Researcher: The target is a bacterial ferredoxin of the Rieske superfamily: MQFAAKLAEVPLWGKKLVTVNGEEVVLINDKGTITACENYCPHQGSPMLAGVVKDGAISCPRHGWHYDLANGACTDHPGYTLKTYRVEVVGDDIMIGTATESD

The starting minibinder, 69 residues long, is: SVLFPMGPVPDDASPAERAAFIAAVEAYAERNDVYAVSVRTGEPRRITRDQIAALVNSGEYQFEIRRRQ

Predicted structure:
Amino acid sequence: MQFAAKLAEVPLWGKKLVTVNGEEVVLINDKGTITACENYCPHQGSPMLAGVVKDGAISCPRHGWHYDLANGACTDHPGYTLKTYRVEVVGDDIMIGTATESD
Amino acid sequence: SVLFPMGPVPDDASPAERAAFIAAVEAYAERNDVYAVSVRTGEPRRITRDQIAALVNSGEYQFEIRRRQ
Repeated sequence: MQFAAKLAEVPLWGKKLVTVNGEEVVLINDKGTITACENYCPHQGSPMLAGVVKDGAISCPRHGWHYDLANGACTDHPGYTLKTYRVEVVGDDIMIGTATESD
Repeated sequence: SVLFPMGPVPDDASPAERAAFIAAVEAYAERNDVYAVSVRTGEPRRITRDQIAALVNSGEYQFEIRRRQ
């Protein structure tokens, strides 16, 4: 687990872009739950930082494709997966681990 | 540059959650520019502190906190 950000830096329904081990990671405060995904949409590389989070999914800002934040699956177009990360909040610290799916 | 986006607030957010979100955006407006970004069109427009509560309550906008130039 690696330190990513302070909890106060990601307000309710906020997002924050951080770099951890050379990877750009978007931290998301989804209704009080902190989740994490890669910043670049697997479809055309649009920055997910600008995406809309709703109902446990993030949508790509360019074409509106939805990716489940628990497992990264694109519900609109099977075969596309958004990388997600394990998140633990320890005190005021957001810690992230490796990607949640097996390689 | 965009410091970070916030929202949109979901339709089922409690009044307390909605008020806390409004207060957070208003606090950031003290030292930053705030843009309302239409979730329907993606079109940003700079807004003032006075507009934040109404736009949050509409449910039509995400907000971008941007560093003042």

Which part of the target matters here?

Modeller: The site comprises W13, G14, K15, K16 and V52 in strands, A8, E9, L49 and A50 in helices, and P11, L12, K31 and G51 in loops. All structures and outcomes are computed, with each replacement judged from a predicted interface rather than a measurement. The starting design, our first baseline, has no reliable placement on the target.

Researcher: What does Q51E do, in the binder's second helix?

Modeller: Predicted binding is essentially unchanged. Trading an amide for an acid leaves the binder without a settled position, and the baseline stays.

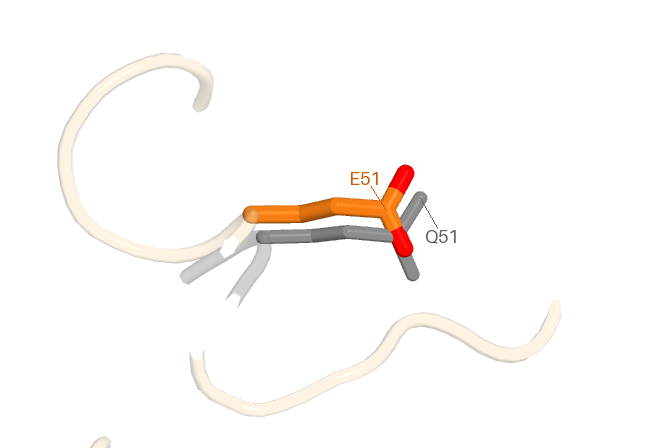
Q51E, with no target residue near enough to draw; close-ups show old side chains in gray, new ones in orange and target residues in blue. The close-ups each come from a single predicted structure, whose polar contacts are dashed; the text follows the consensus of the predictions, so the two can differ.

Researcher: And P8L in a loop, with Q62N in the fourth strand?

Modeller: The pair is predicted to impair binding and is dropped. It frees the loop's backbone and shortens an amide side chain, but neither version docks convincingly, so contacts cannot explain the loss.

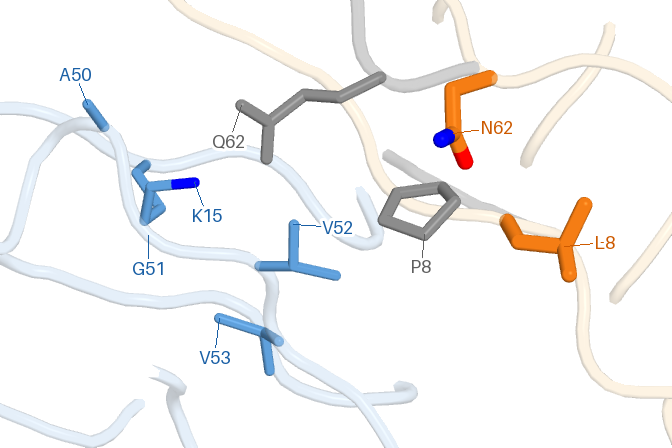
Q62N and P8L, with target K15, A50, G51, V52 and V53.

Researcher: What about two loop replacements, P10E and V39A?

Modeller: Predicted binding is reduced, so neither is kept. One adds charge and the other removes nonpolar surface, again with no dependable interface to interpret.

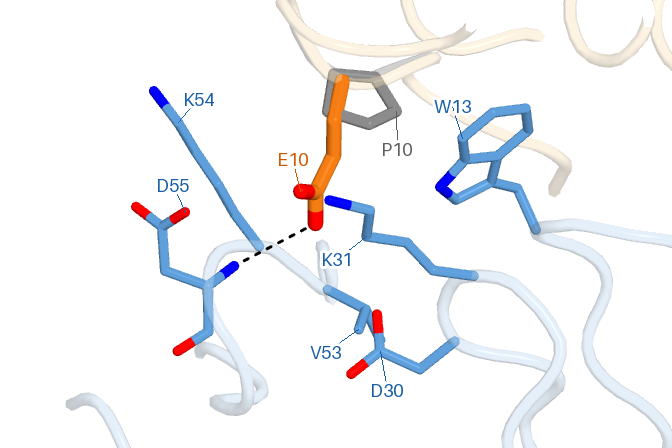
P10E, with target residues including W13, D30 and K31.

Researcher: Suppose P8L comes with S38D, in the second strand?

Modeller: That is predicted to be damaging, and the baseline holds. The placement remains uncertain, and either the lost proline or the added acid could be responsible.

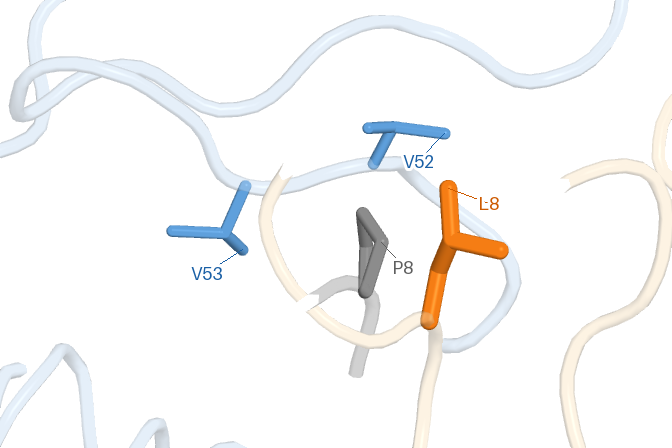
P8L, with target V52 and V53.

Researcher: How about P5I in the first strand, with N57D in the second helix?

Modeller: Predicted binding is greatly improved, and both enter the baseline. The binder now has a defined position. Its I5 forms a backbone-to-backbone hydrogen bond with target K15 and rests against target L49 and A50, while its D57 makes no consistent contact. Proline lacks a backbone NH, whereas isoleucine has one and favors strands, so P5I plausibly allows pairing with the target's strand. The two replacements are not separated, however, so that remains an inference.

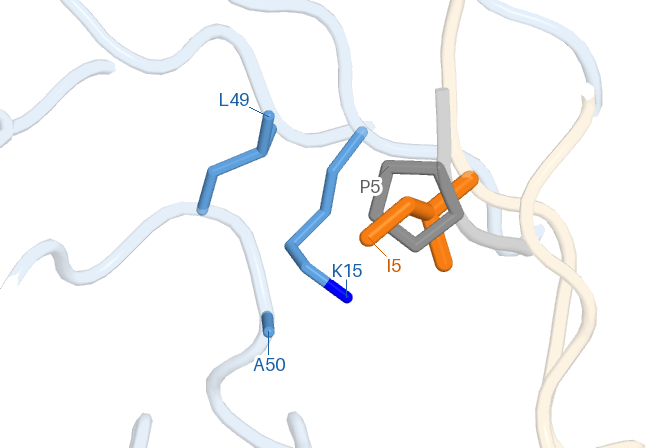
P5I, with target K15, L49 and A50.

Researcher: What follows from M6L in the first strand and V39L in a loop?

Modeller: They are predicted to impair binding and are discarded. Binder L6 meets target P11 as methionine does, but L39 only grazes target V52, where valine sits snugly. Binder F4 also loses target P11, and binder Q62 loses its hydrogen bond to target K15. Equally nonpolar side chains of a different shape seem to disturb the fit.

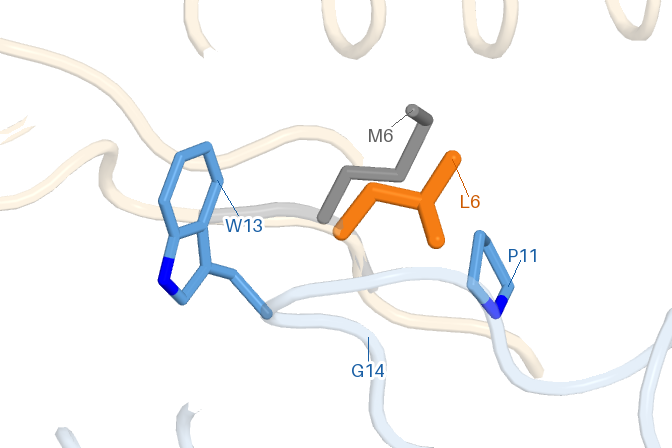
M6L, with target P11, W13 and G14.

Researcher: And P8Y with E17R, in the first helix?

Modeller: Predicted binding is sharply reduced, so the baseline stands. There, binder P8 lies against target V52 and binder E17 against target W13; with the replacements, no credible placement survives. A bulky ring in place of a rigid proline could be the cause, as could the charge reversal.

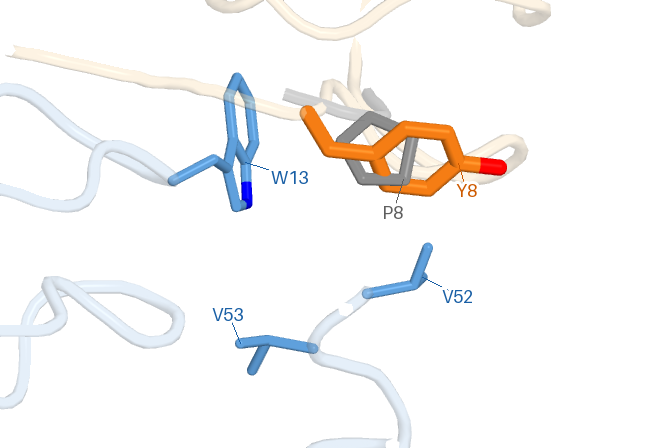
P8Y, with target W13, V52 and V53.

Researcher: What happens with I5Y and, in the loop just after it, G7W?

Modeller: These are predicted to be damaging and are left behind. Binder positions 5 and 7 keep their backbone hydrogen bonds to target K15 and W13. Y5 retains target L49 but loses A50, while W7 presses against target W13 to K15, I28 to D30 and V53. That extra contact may amount to crowding where glycine fits easily, though the tyrosine could also contribute.

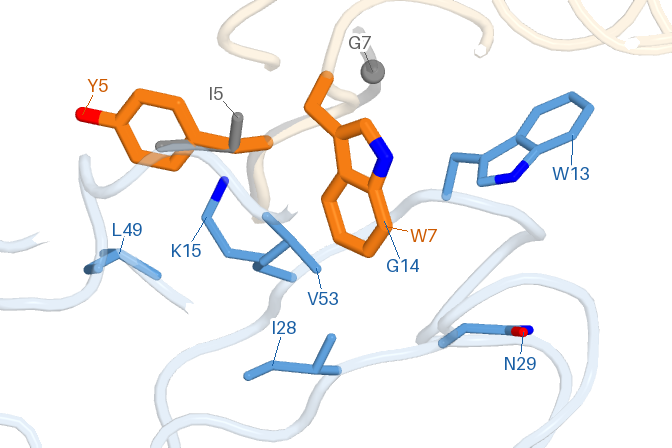
G7W and I5Y, with target residues including W13, K15, I28 and L49.

Researcher: What does E17F do alone?

Modeller: It is predicted to impair binding, and glutamate stays. Phenylalanine still lies against target W13, but the binder shifts: its F4 loses target K16, its I5 loses A50 and its M6 loses P11. Offering the tryptophan an aromatic partner here apparently costs the fit along the first strand.

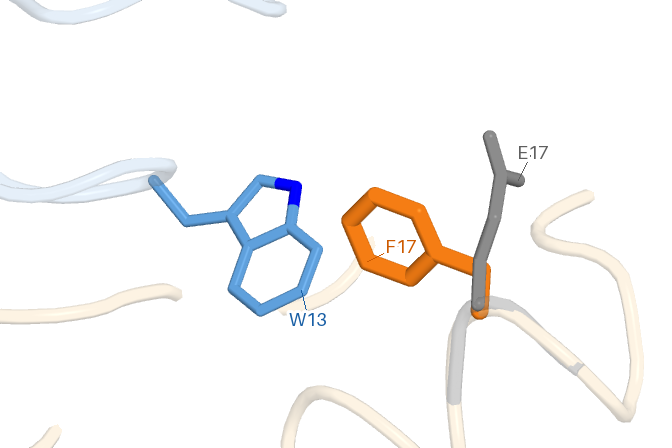
E17F and target W13, with the old binder laid onto the new pose.

Researcher: And F4L, in the first strand?

Modeller: This is predicted to be highly advantageous, and it joins the baseline. Phenylalanine touches target P11 and K16, while leucine touches only P11, and binder M6 also eases away from P11. The lost contacts do not explain the gain. Perhaps the smaller nonpolar side chain lets the paired strands sit more comfortably.

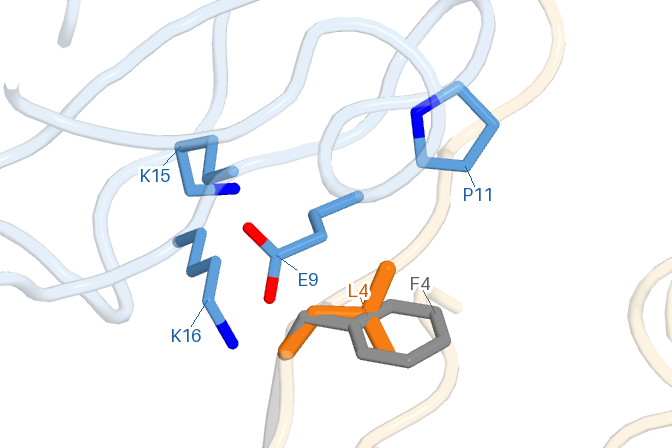
F4L, with target E9, P11, K15 and K16.

Researcher: What if L4F is combined with Q62N?

Modeller: Predicted binding is greatly reduced, and both are rejected. Binder F4 regains target K16 and M6 regains target P11, yet this reverses a favorable replacement. The shorter N62 keeps a hydrogen bond to the backbone of target A50 but loses glutamine's bond to K15. Its share of the decline is unclear.

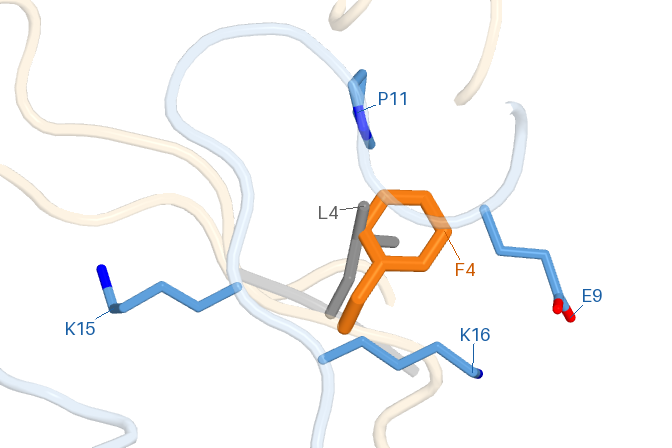
L4F, with target E9, P11, K15 and K16.

Researcher: How does Q62H fare by itself?

Modeller: It is predicted to be damaging, so glutamine remains. Histidine leans on target A50 but makes neither the hydrogen bond to that backbone nor the one to target K15. Glutamine's flexible reach, with a donor and an acceptor at its tip, probably lets it bridge both.

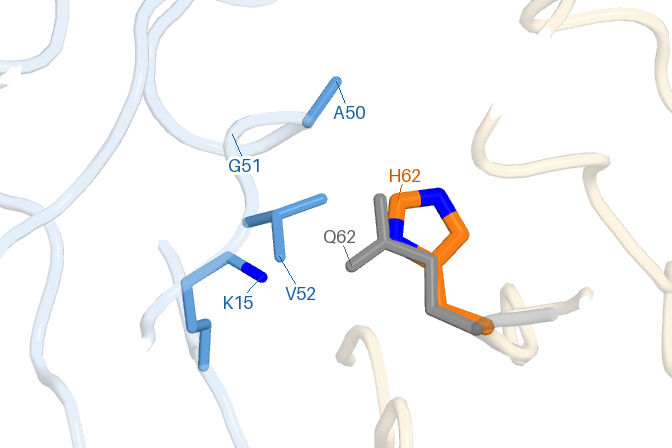
Q62H, with target K15, A50, G51 and V52.

Researcher: What about L4E with Q62L?

Modeller: They are predicted to impair binding severely, and the baseline is retained. Binder E4 trades target P11 for K15 and K16, with no salt bridge despite the opposite charges. L62, whose side chain cannot hydrogen bond, merely brushes target A50. Binder L3 loses its backbone hydrogen bond to target K16, and V39 loses target V52. New contacts from binder M6 and A24 to target P11, and a salt bridge from binder E17 to target K31, evidently do not compensate.

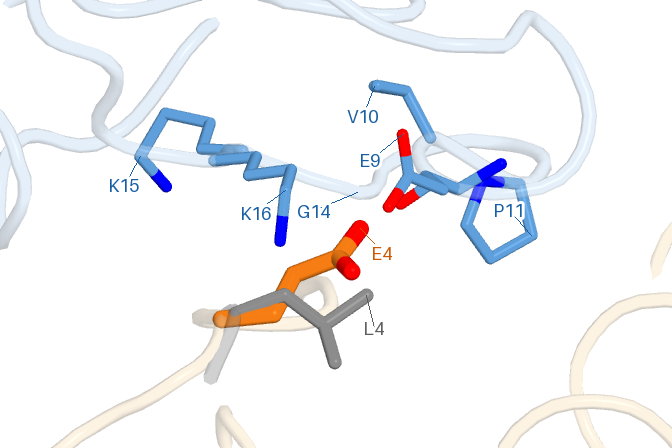
L4E, with target residues including E9, P11, K15 and K16.

Researcher: And M6W with P10K?

Modeller: Predicted binding is much reduced, and neither carries forward. Binder M6 only skims target P11, W13 and G14, whereas W6 presses on P11 and G14 and hydrogen bonds to the L12 backbone. Binder K10 meets target W13 as proline does, and V2 gains target L49. These contacts leave the decline unexplained; bulk at position 6 or a looser loop at position 10 might be responsible.

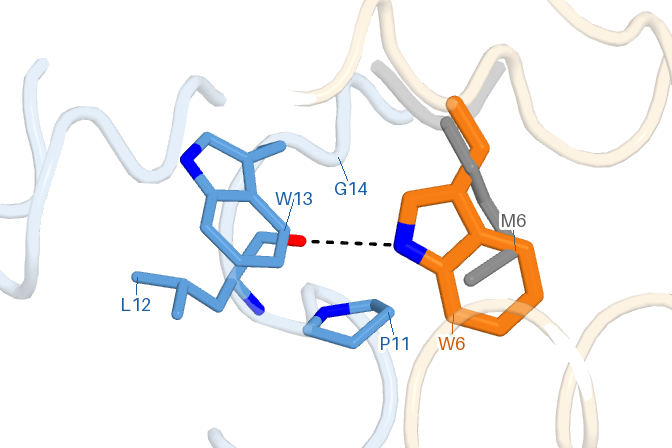
M6W, with target P11, L12, W13 and G14.

Researcher: What comes of L3W and I5Y, both in the first strand?

Modeller: The combination is predicted to be damaging and is set aside. Binder W3 lies on target K16, and the backbone hydrogen bond at this position moves from K16 to L17. Y5 keeps its bond to target K15 and touches K15, L49 and A50, where isoleucine's side chain now engages just L49. Binder M6 regains target P11. The large rings may distort the strand pairing despite covering more surface.

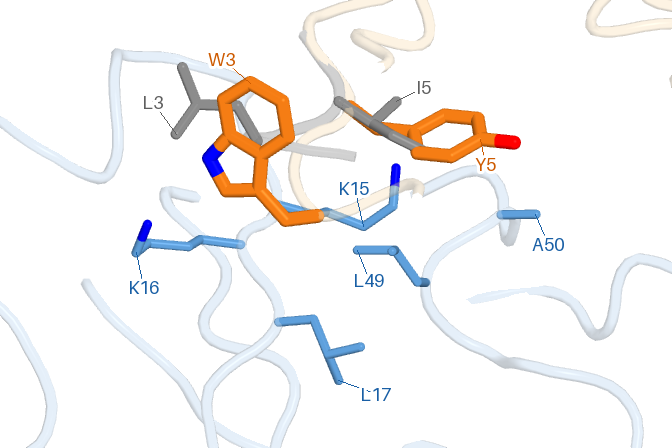
I5Y and L3W, with target K15, K16, L17, L49 and A50.

Researcher: And I5E with G7V?

Modeller: Predicted binding is drastically reduced, so the baseline stays. The binder no longer docks reliably, leaving no dependable counterpart to the backbone bonds with target K15 and W13. Glutamate would put a charge beside nonpolar target L49, and valine would add bulk where glycine has no side chain. Either could upset the pairing.

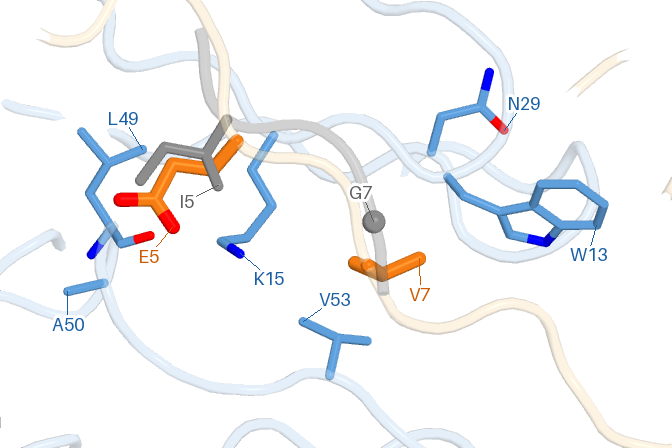
I5E and G7V, with target residues including W13, K15, L49 and A50.

Researcher: What does R67I do, in the loop near the binder's C-terminus?

Modeller: It is predicted to be tolerated, with no clear gain, so arginine stays. Binder R67 sits near the likewise positive target K16, while isoleucine makes no lasting contact. That possible repulsion seems to matter little.

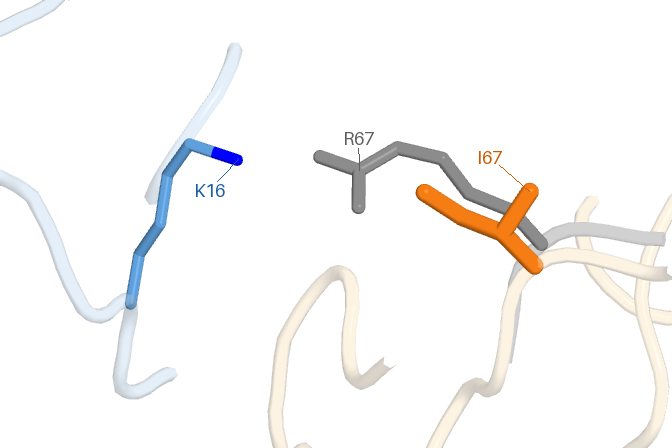
R67I, with target K16.

Researcher: Which design is best overall?

Modeller: The one carrying F4L, P5I and N57D, with a confident modelled interface and far better predicted binding than the start. Its sequence is: SVLLIMGPVPDDASPAERAAFIAAVEAYAERNDVYAVSVRTGEPRRITRDQIAALVDSGEYQFEIRRRQ

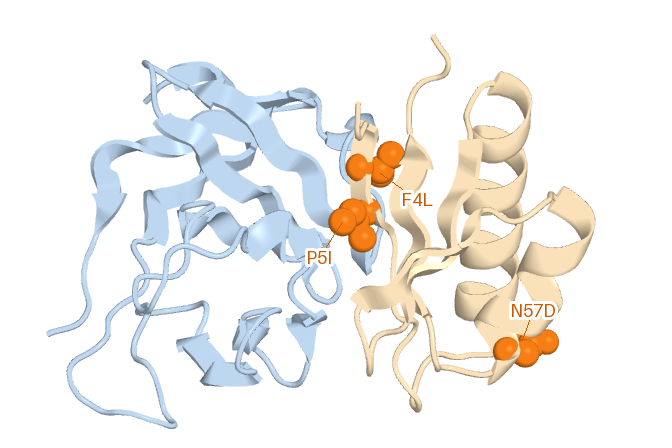
The final complex, with the target in pale blue, the binder in pale orange and side chains that differ from the start as orange spheres.

Researcher: So what does this target want from a binder?

Modeller: The predictions favor backbone pairing, with binder L3, I5 and G7 hydrogen bonding to target K16, K15 and W13. Medium nonpolar side chains suit that strand: leucine at position 4 against target P11, and isoleucine at 5 against L49. Binder V9, P10, A13, E17 and F21 surround target W13, while compact P8 and V39 cover target V52. Glutamine at binder position 62 links target K15 to the A50 backbone.

The clearest things to avoid in the binder are phenylalanine at 4 or 17 and histidine at 62. Paired replacements also argue, less directly, against proline at 5, acids at 4 or 5, large rings from 3 to 8, and giving up glycine at 7. On this target, added contact alone is a poor guide to predicted binding.